How does a small helical protein get a grip on a surface of aromatic rings and polar groups? That was the problem posed by the PLAT domain of embryo-specific protein ATS3B from Arabidopsis thaliana. Its strands presented tyrosines, a glutamine and an asparagine, with a tryptophan on a nearby loop. Such side chains offer surface to bury, but their polar atoms need partners once water is displaced.

The target sequence was: CAYTVIISTSCSSTRYTRDQISVAFGDGYGNQIYAPRLDDPSTKTFEQCSSDTFQINGPCTYQICYVYLYRSGPDGWIPNTVKIYSHGSKAVTFPYNTYVPESVWYGFNYC

The starting minibinder, 63 residues long, was: QKGSNMTLKEFLADMFRERFGDDAEKIARVIMKNMKLLHRVMTSSEKEAIEIIDENIEEILAQ

Computed backbone of the complex, before any changes:
Amino acid sequence: CAYTVIISTSCSSTRYTRDQISVAFGDGYGNQIYAPRLDDPSTKTFEQCSSDTFQINGPCTYQICYVYLYRSGPDGWIPNTVKIYSHGSKAVTFPYNTYVPESVWYGFNYC
Amino acid sequence: QKGSNMTLKEFLADMFRERFGDDAEKIARVIMKNMKLLHRVMTSSEKEAIEIIDENIEEILAQ
Repeated sequence: CAYTVIISTSCSSTRYTRDQISVAFGDGYGNQIYAPRLDDPSTKTFEQCSSDTFQINGPCTYQICYVYLYRSGPDGWIPNTVKIYSHGSKAVTFPYNTYVPESVWYGFNYC
Repeated sequence: QKGSNMTLKEFLADMFRERFGDDAEKIARVIMKNMKLLHRVMTSSEKEAIEIIDENIEEILAQ
């Protein structure tokens, strides 16, 4: 299945980040999608006050009910929202609006 | 890097392989289906995650 992931970066974030940003999301039945590197220096991802759109392929899932972000690097980053769209299920929005600590997965689990 | 082929389950299994050996893949499978355990493991350091698994190892392996 194909997923559209839209991540907005808070206006309170640093102007940009070059940190490695990973995402994992899925359902409560063991189906998961993992993208080990969303950051892309060639497209200037995760700039302050901006939104970035990613196309990620993975297994089809039931309703997505968890998301985790992982950040590695010295720059820091404050995501505002993570929105996940998939064919055949409801879009879901996760309201981060907080600094993502380094080297630990950070997110929401409503499963 | 082009290893966007790695899955979260494989990431978890790799984390546990040194401590739990051949059981690491089963541990990862159980974690992926237990949302409370997944949340605890994901939001913990590697050392803390290993401790969580140690505390629950008998129940995990029984599944």

All the structures and binding effects I describe were predicted by computation, and none was measured in a laboratory. Each mutant was compared with the baseline, meaning the best design up to that point.

Given glutamate in place of the binder's Met6, predicted binding rose. The starting design had no reliable placement on the target, so there were no old contacts to compare. The new glutamate, in a loop, only grazed target Tyr34, which did little to explain the gain. This mutant became the baseline.

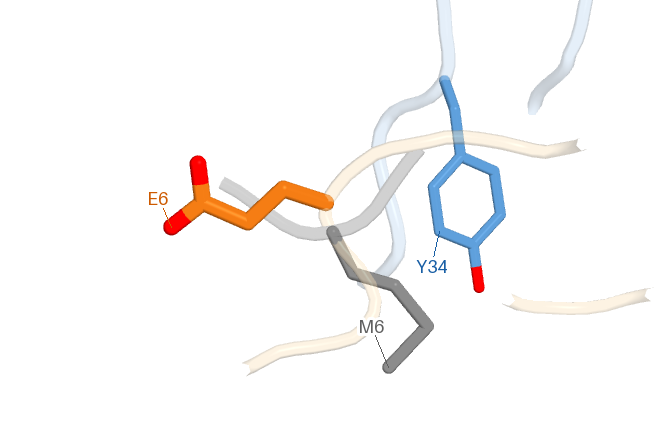
Glutamate in place of Met6 near target Tyr34, with the old side chain gray, the new one orange and the target residue blue. Each close-up shows one of several predicted models, with close polar atoms joined by dashes; a bond that most other predictions lack is treated as absent in the text.

The binder was then modified with proline in place of Leu8, and its predicted affinity fell sharply. In helix 1, the leucine had rested against target Ala24 and Gln32, with a backbone hydrogen bond to Gln32. The mutant had no dependable binding mode. Proline lacks an amide hydrogen and restricts the backbone, so it may have disturbed both bonding and packing. Leu8 stayed.

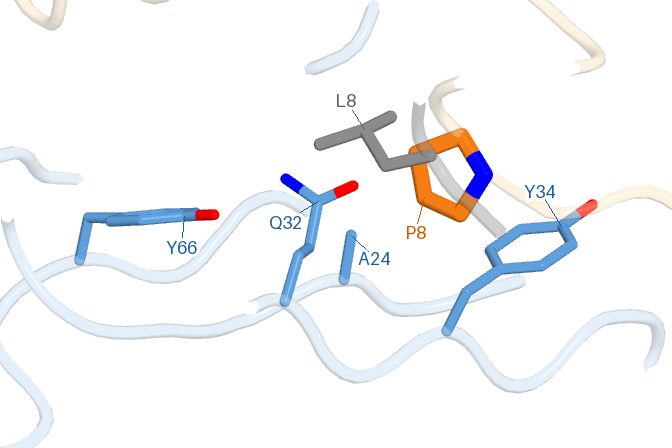
Proline in place of Leu8, with target Ala24, Gln32, Tyr34 and Tyr66.

With glutamine in place of His39, the binder was expected to bind far less strongly. This helix 3 histidine had hydrogen-bonded to target Tyr68 while lying against Tyr68 and Asn109. Glutamine can also form hydrogen bonds, yet no convincing complex emerged, suggesting that polarity alone was insufficient.

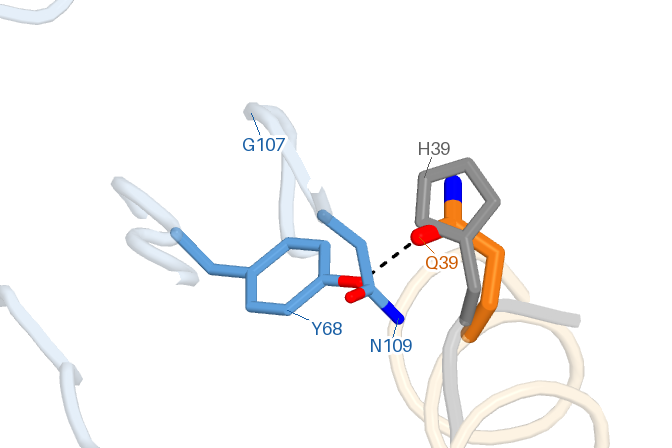
Glutamine in place of His39, with target Tyr68, Gly107 and Asn109.

Modelled binding, given tyrosine in place of Phe11, rose a great deal. The phenylalanine, in helix 1, had merely brushed target Tyr34 and Trp105. Tyrosine packed against both and made a hydrogen bond to Trp105. The only chemical difference was a hydroxyl, which plausibly anchored the ring where it could pack well. The substitution joined Glu6 in the baseline.

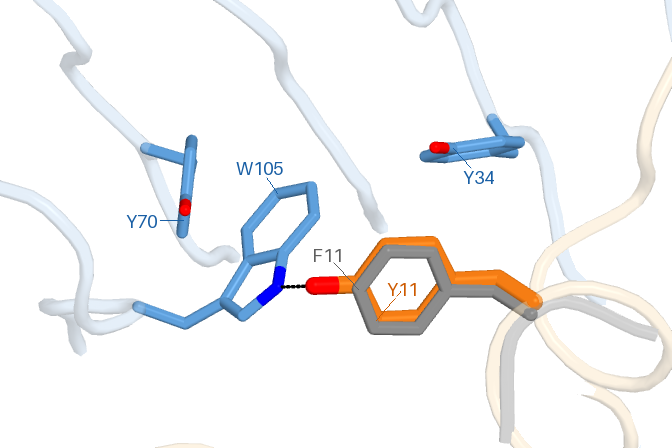
Tyrosine in place of Phe11, with target Tyr34, Tyr70 and Trp105.

Another substitution put tyrosine in place of Leu8, and computed affinity fell steeply. In this baseline, leucine lay against target Ala24, Gln32 and Tyr34. The tyrosine instead met Tyr34 and Trp105, and the binder shifted. Its His39 gained contact with target Tyr66, but its Tyr11 lost its packing and its hydrogen bond. The larger ring seemed to have displaced Tyr11 from its partners, and it was not kept.

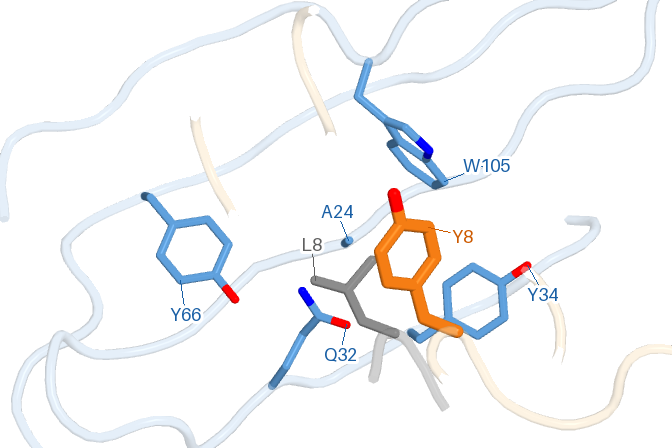
Tyrosine in place of Leu8, with target Ala24, Gln32, Tyr34, Tyr66 and Trp105.

Carrying methionine in place of Leu38, the binder was predicted to bind about as strongly as before. From helix 3, leucine had touched target Tyr66, and methionine reached Tyr68 as well. Either nonpolar chain apparently served, with no clear benefit from the extra reach, so the baseline kept leucine.

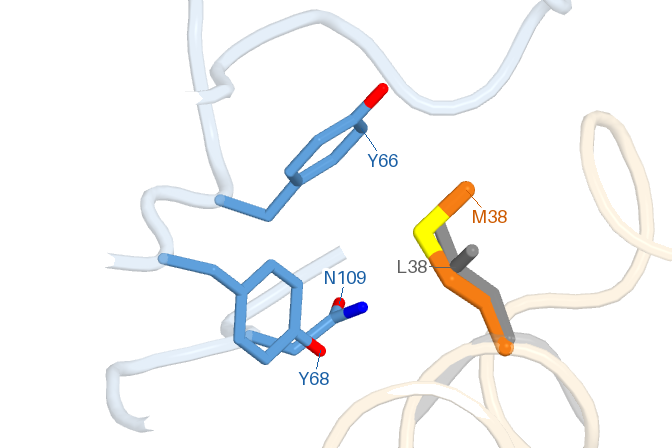
Methionine in place of Leu38, with target Tyr66, Tyr68 and Asn109.

Given serine in place of His39, predicted binding dropped heavily. Where histidine had engaged target Tyr68 and Asn109, the mutant could not be placed with confidence. Serine offered a hydroxyl, but was probably too short to replace the ring's bond or its packing.

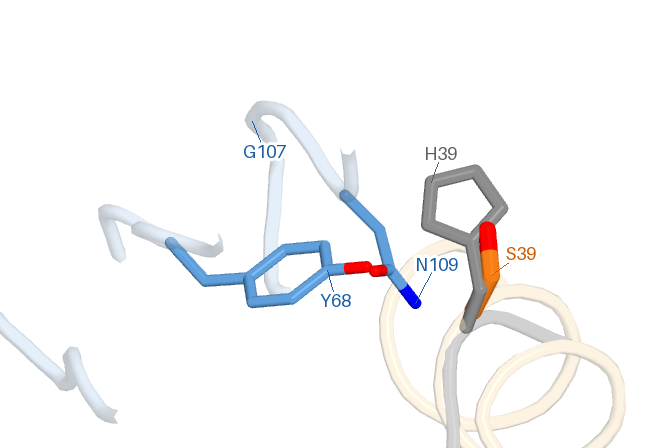
Serine in place of His39, with target Tyr68, Gly107 and Asn109.

One turn along helix 3, the binder received tyrosine in place of Thr43, and its modelled affinity fell far below the baseline's. Threonine had sat against target Tyr68, whereas the mutant found no settled orientation. There may have been too little room for an aromatic ring.

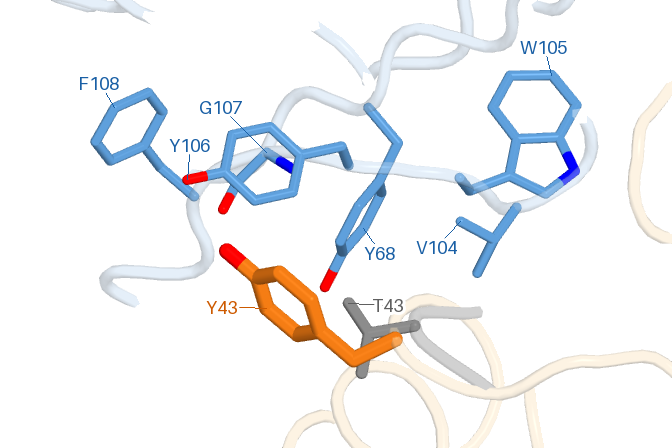
Tyrosine in place of Thr43, laid onto the baseline's pose, with target Tyr68 and Val104 through Phe108.

With isoleucine in place of Tyr11, the binder was expected to hold the target much less tightly. Isoleucine still contacted target Tyr34, but the packing and hydrogen bond with Trp105 were gone. A shorter, purely nonpolar chain apparently could not bridge these aromatic residues. Tyr11 remained.

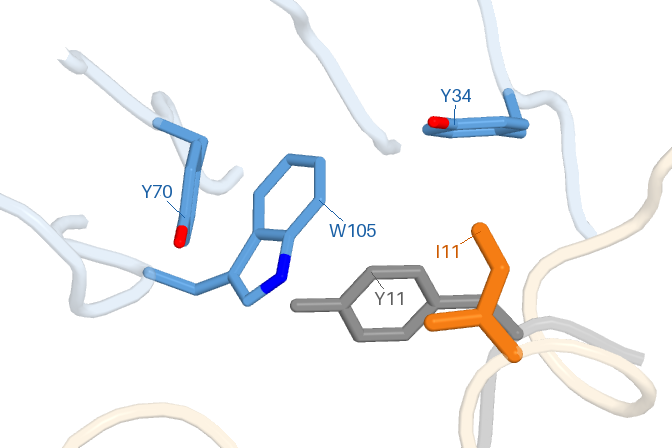
Isoleucine in place of Tyr11, with target Tyr34, Tyr70 and Trp105.

Computed binding, given arginine in place of Thr43, dropped sharply. Threonine's contact with target Tyr68 gave way to an uncertain complex. Arginine and tyrosine differ greatly in chemistry, but both are much larger than threonine, making crowding a plausible common cause. The baseline kept Thr43.

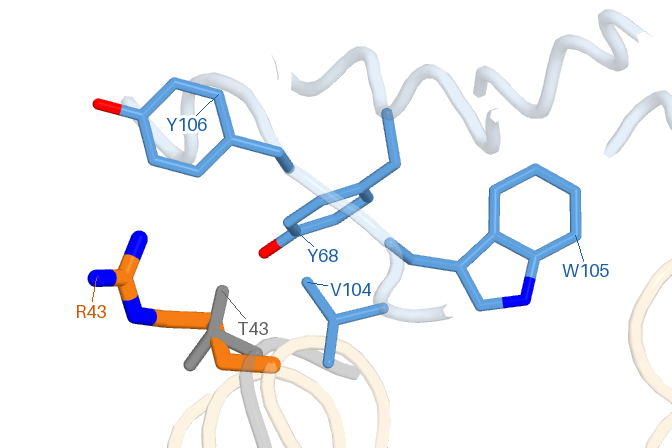
Arginine in place of Thr43, with target Tyr68, Val104, Trp105 and Tyr106.

The next mutant had histidine in place of Met35, and its predicted affinity fell a long way. This helix 3 methionine had nestled among target Gly28, Tyr66, Asn109 and Cys111, where loops met strands. With histidine, no reliable arrangement appeared. A rigid, polar ring was presumably a poor match for a space that a flexible, nonpolar chain had filled.

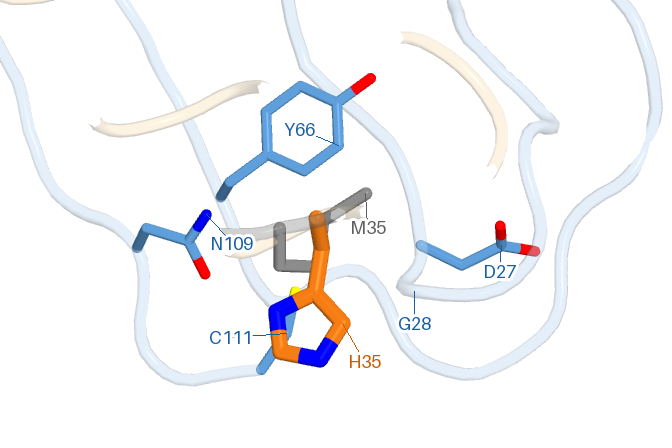
Histidine in place of Met35, with target Asp27, Gly28, Tyr66, Asn109 and Cys111.

When the binder carried leucine in place of His39, it was predicted to bind far more weakly. Leucine had bulk to offer target Tyr68 and Asn109, but no way to reproduce histidine's hydrogen bond, and the binder's position became uncertain. Nonpolar bulk alone did not seem to be enough either.

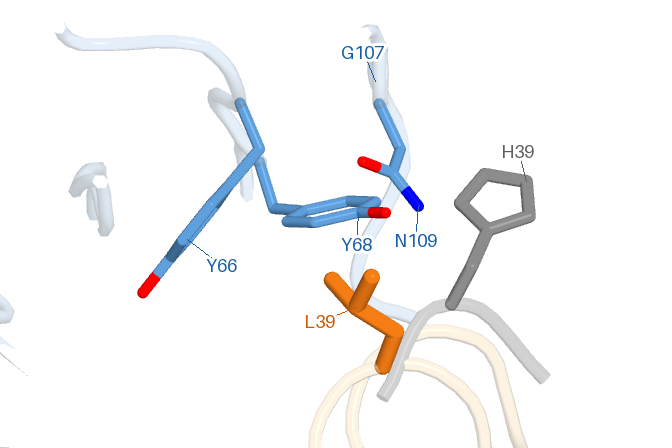
Leucine in place of His39, with target Tyr66, Tyr68, Gly107 and Asn109.

Given valine in place of Met42, modelled binding dropped steeply. From helix 3, methionine had lain across target Tyr68 and Trp105, and its backbone had hydrogen-bonded to that of Trp105. The mutant had no trustworthy fit. Valine is shorter, branches near the backbone and is less suited to helices, so it may have given up the packing that held the backbones together. Met42 stayed.

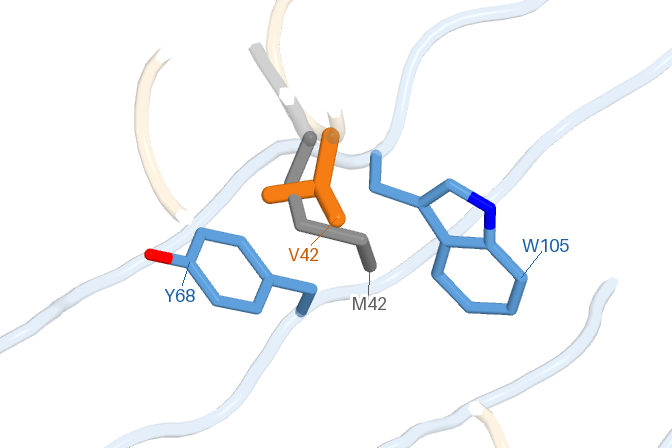
Valine in place of Met42, with target Tyr68 and Trp105.

In helix 2, the binder was modified with leucine in place of Met32, and its predicted affinity rose. Both side chains leaned on target Gln32, so the contacts did not explain the difference. Perhaps the less flexible leucine cost less to hold still. It joined Glu6 and Tyr11 in the baseline.

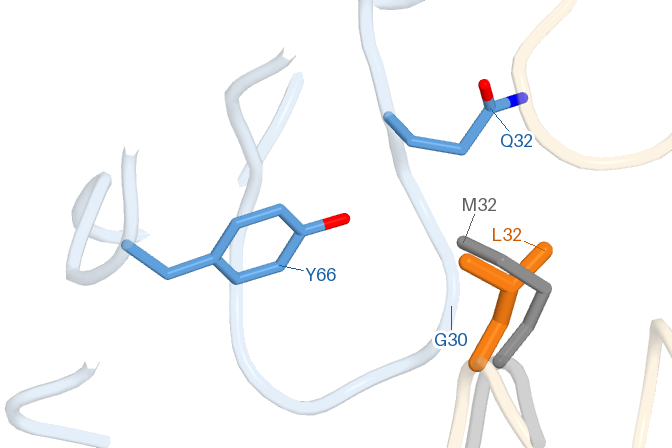
Leucine in place of Met32, with target Gly30, Gln32 and Tyr66.

With glutamate in place of Lys47, the binder was expected to bind roughly as well as the baseline. Neither residue made lasting contact with the target from this spot in helix 4, which may be why reversing the charge mattered so little. The binder's Lys9 gained a backbone hydrogen bond to target Gln32, without evident benefit, and the substitution was not carried forward.

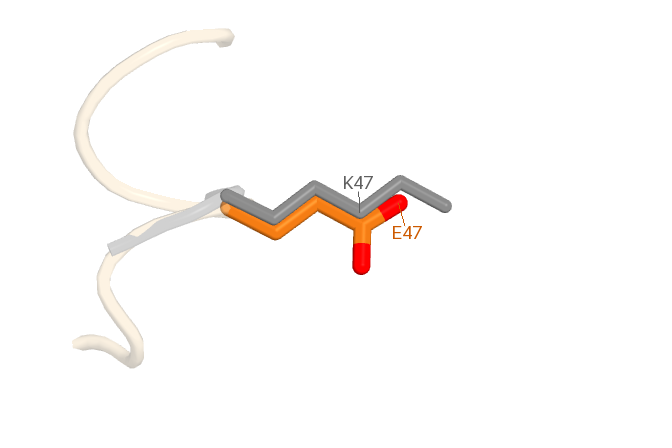
Glutamate in place of Lys47, with no target residue near enough to draw.

Predicted binding, given aspartate in place of Leu8, dropped greatly. Leucine had covered target Ala24 and Gln32 beside its backbone hydrogen bond, while the mutant lacked a well-defined binding mode. Burying a carboxylate there would likely have stripped away its water with little in return.

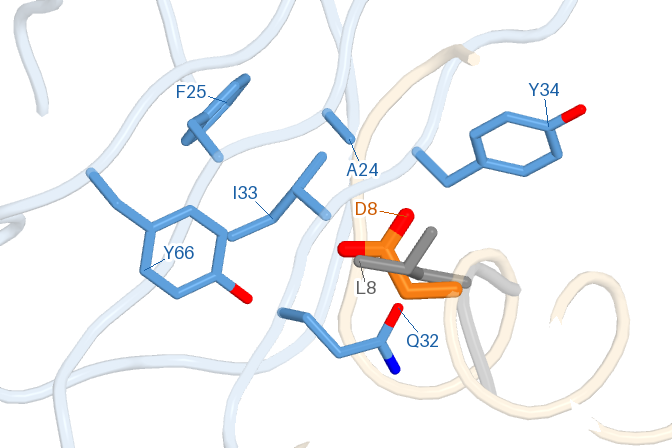
Aspartate in place of Leu8, laid onto the baseline's pose, with target residues including Ala24, Gln32, Tyr34 and Tyr66.

The binder was also given tyrosine in place of His39, and its computed affinity fell sharply. Tyrosine still rested on target Tyr68, but lost histidine's hydrogen bond to it and the contact with Asn109. The binder's Met35 also traded its packing against Asn109 for a backbone hydrogen bond. The larger ring apparently could not reproduce histidine's geometry, and His39 was retained.

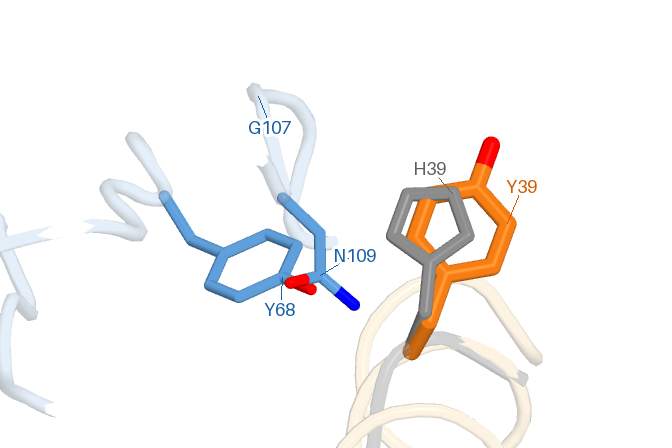
Tyrosine in place of His39, with target Tyr68, Gly107 and Asn109.

The best design of the series therefore carried glutamate in place of Met6, tyrosine in place of Phe11 and leucine in place of Met32. It was predicted to bind far better than the start, through a confidently modelled interface.

Its sequence was: QKGSNETLKEYLADMFRERFGDDAEKIARVILKNMKLLHRVMTSSEKEAIEIIDENIEEILAQ

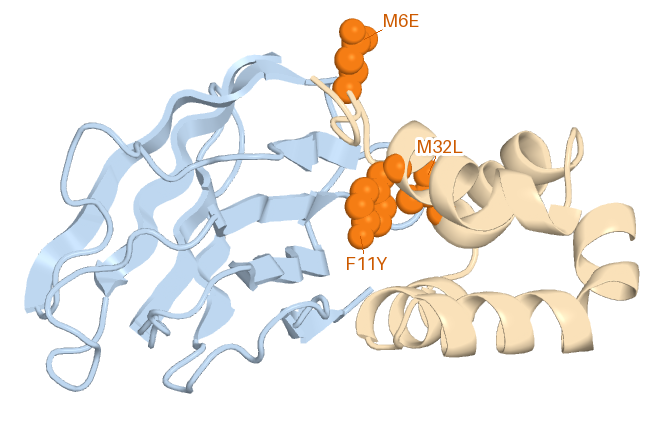
The final complex, with the target pale blue, the binder pale orange and the side chains that differ from the start as orange spheres.

So what did this target want from a binder? In helix 1, the predictions favored leucine at position 8, against target Ala24 and Gln32 with its backbone free to hydrogen-bond, and tyrosine at 11, bridging target Tyr34 and Trp105 and bonding to the latter. Outside that helix, they preferred glutamate at 6 and leucine at 32 over methionine, for less obvious reasons.

In helix 3, they favored long, flexible methionines at 35, among target Gly28, Tyr66, Asn109 and Cys111, and at 42, across Tyr68 and Trp105. Between these belonged histidine at 39, a compact ring able both to pack and to hydrogen-bond with target Tyr68. Position 38 accepted leucine or methionine against target Tyr66, and 43 did best as the small threonine, although it was not among the final design's main contacts.

The predictions argued against proline, aspartate or tyrosine at 8, side chains that let go of the target's tryptophan at 11, a polar ring at 35, a short branched chain at 42, bulk at 43, and every replacement tried at 39. Overall, they favored nonpolar side chains sized to the surface, together with rings that supplied a hydrogen bond where they packed.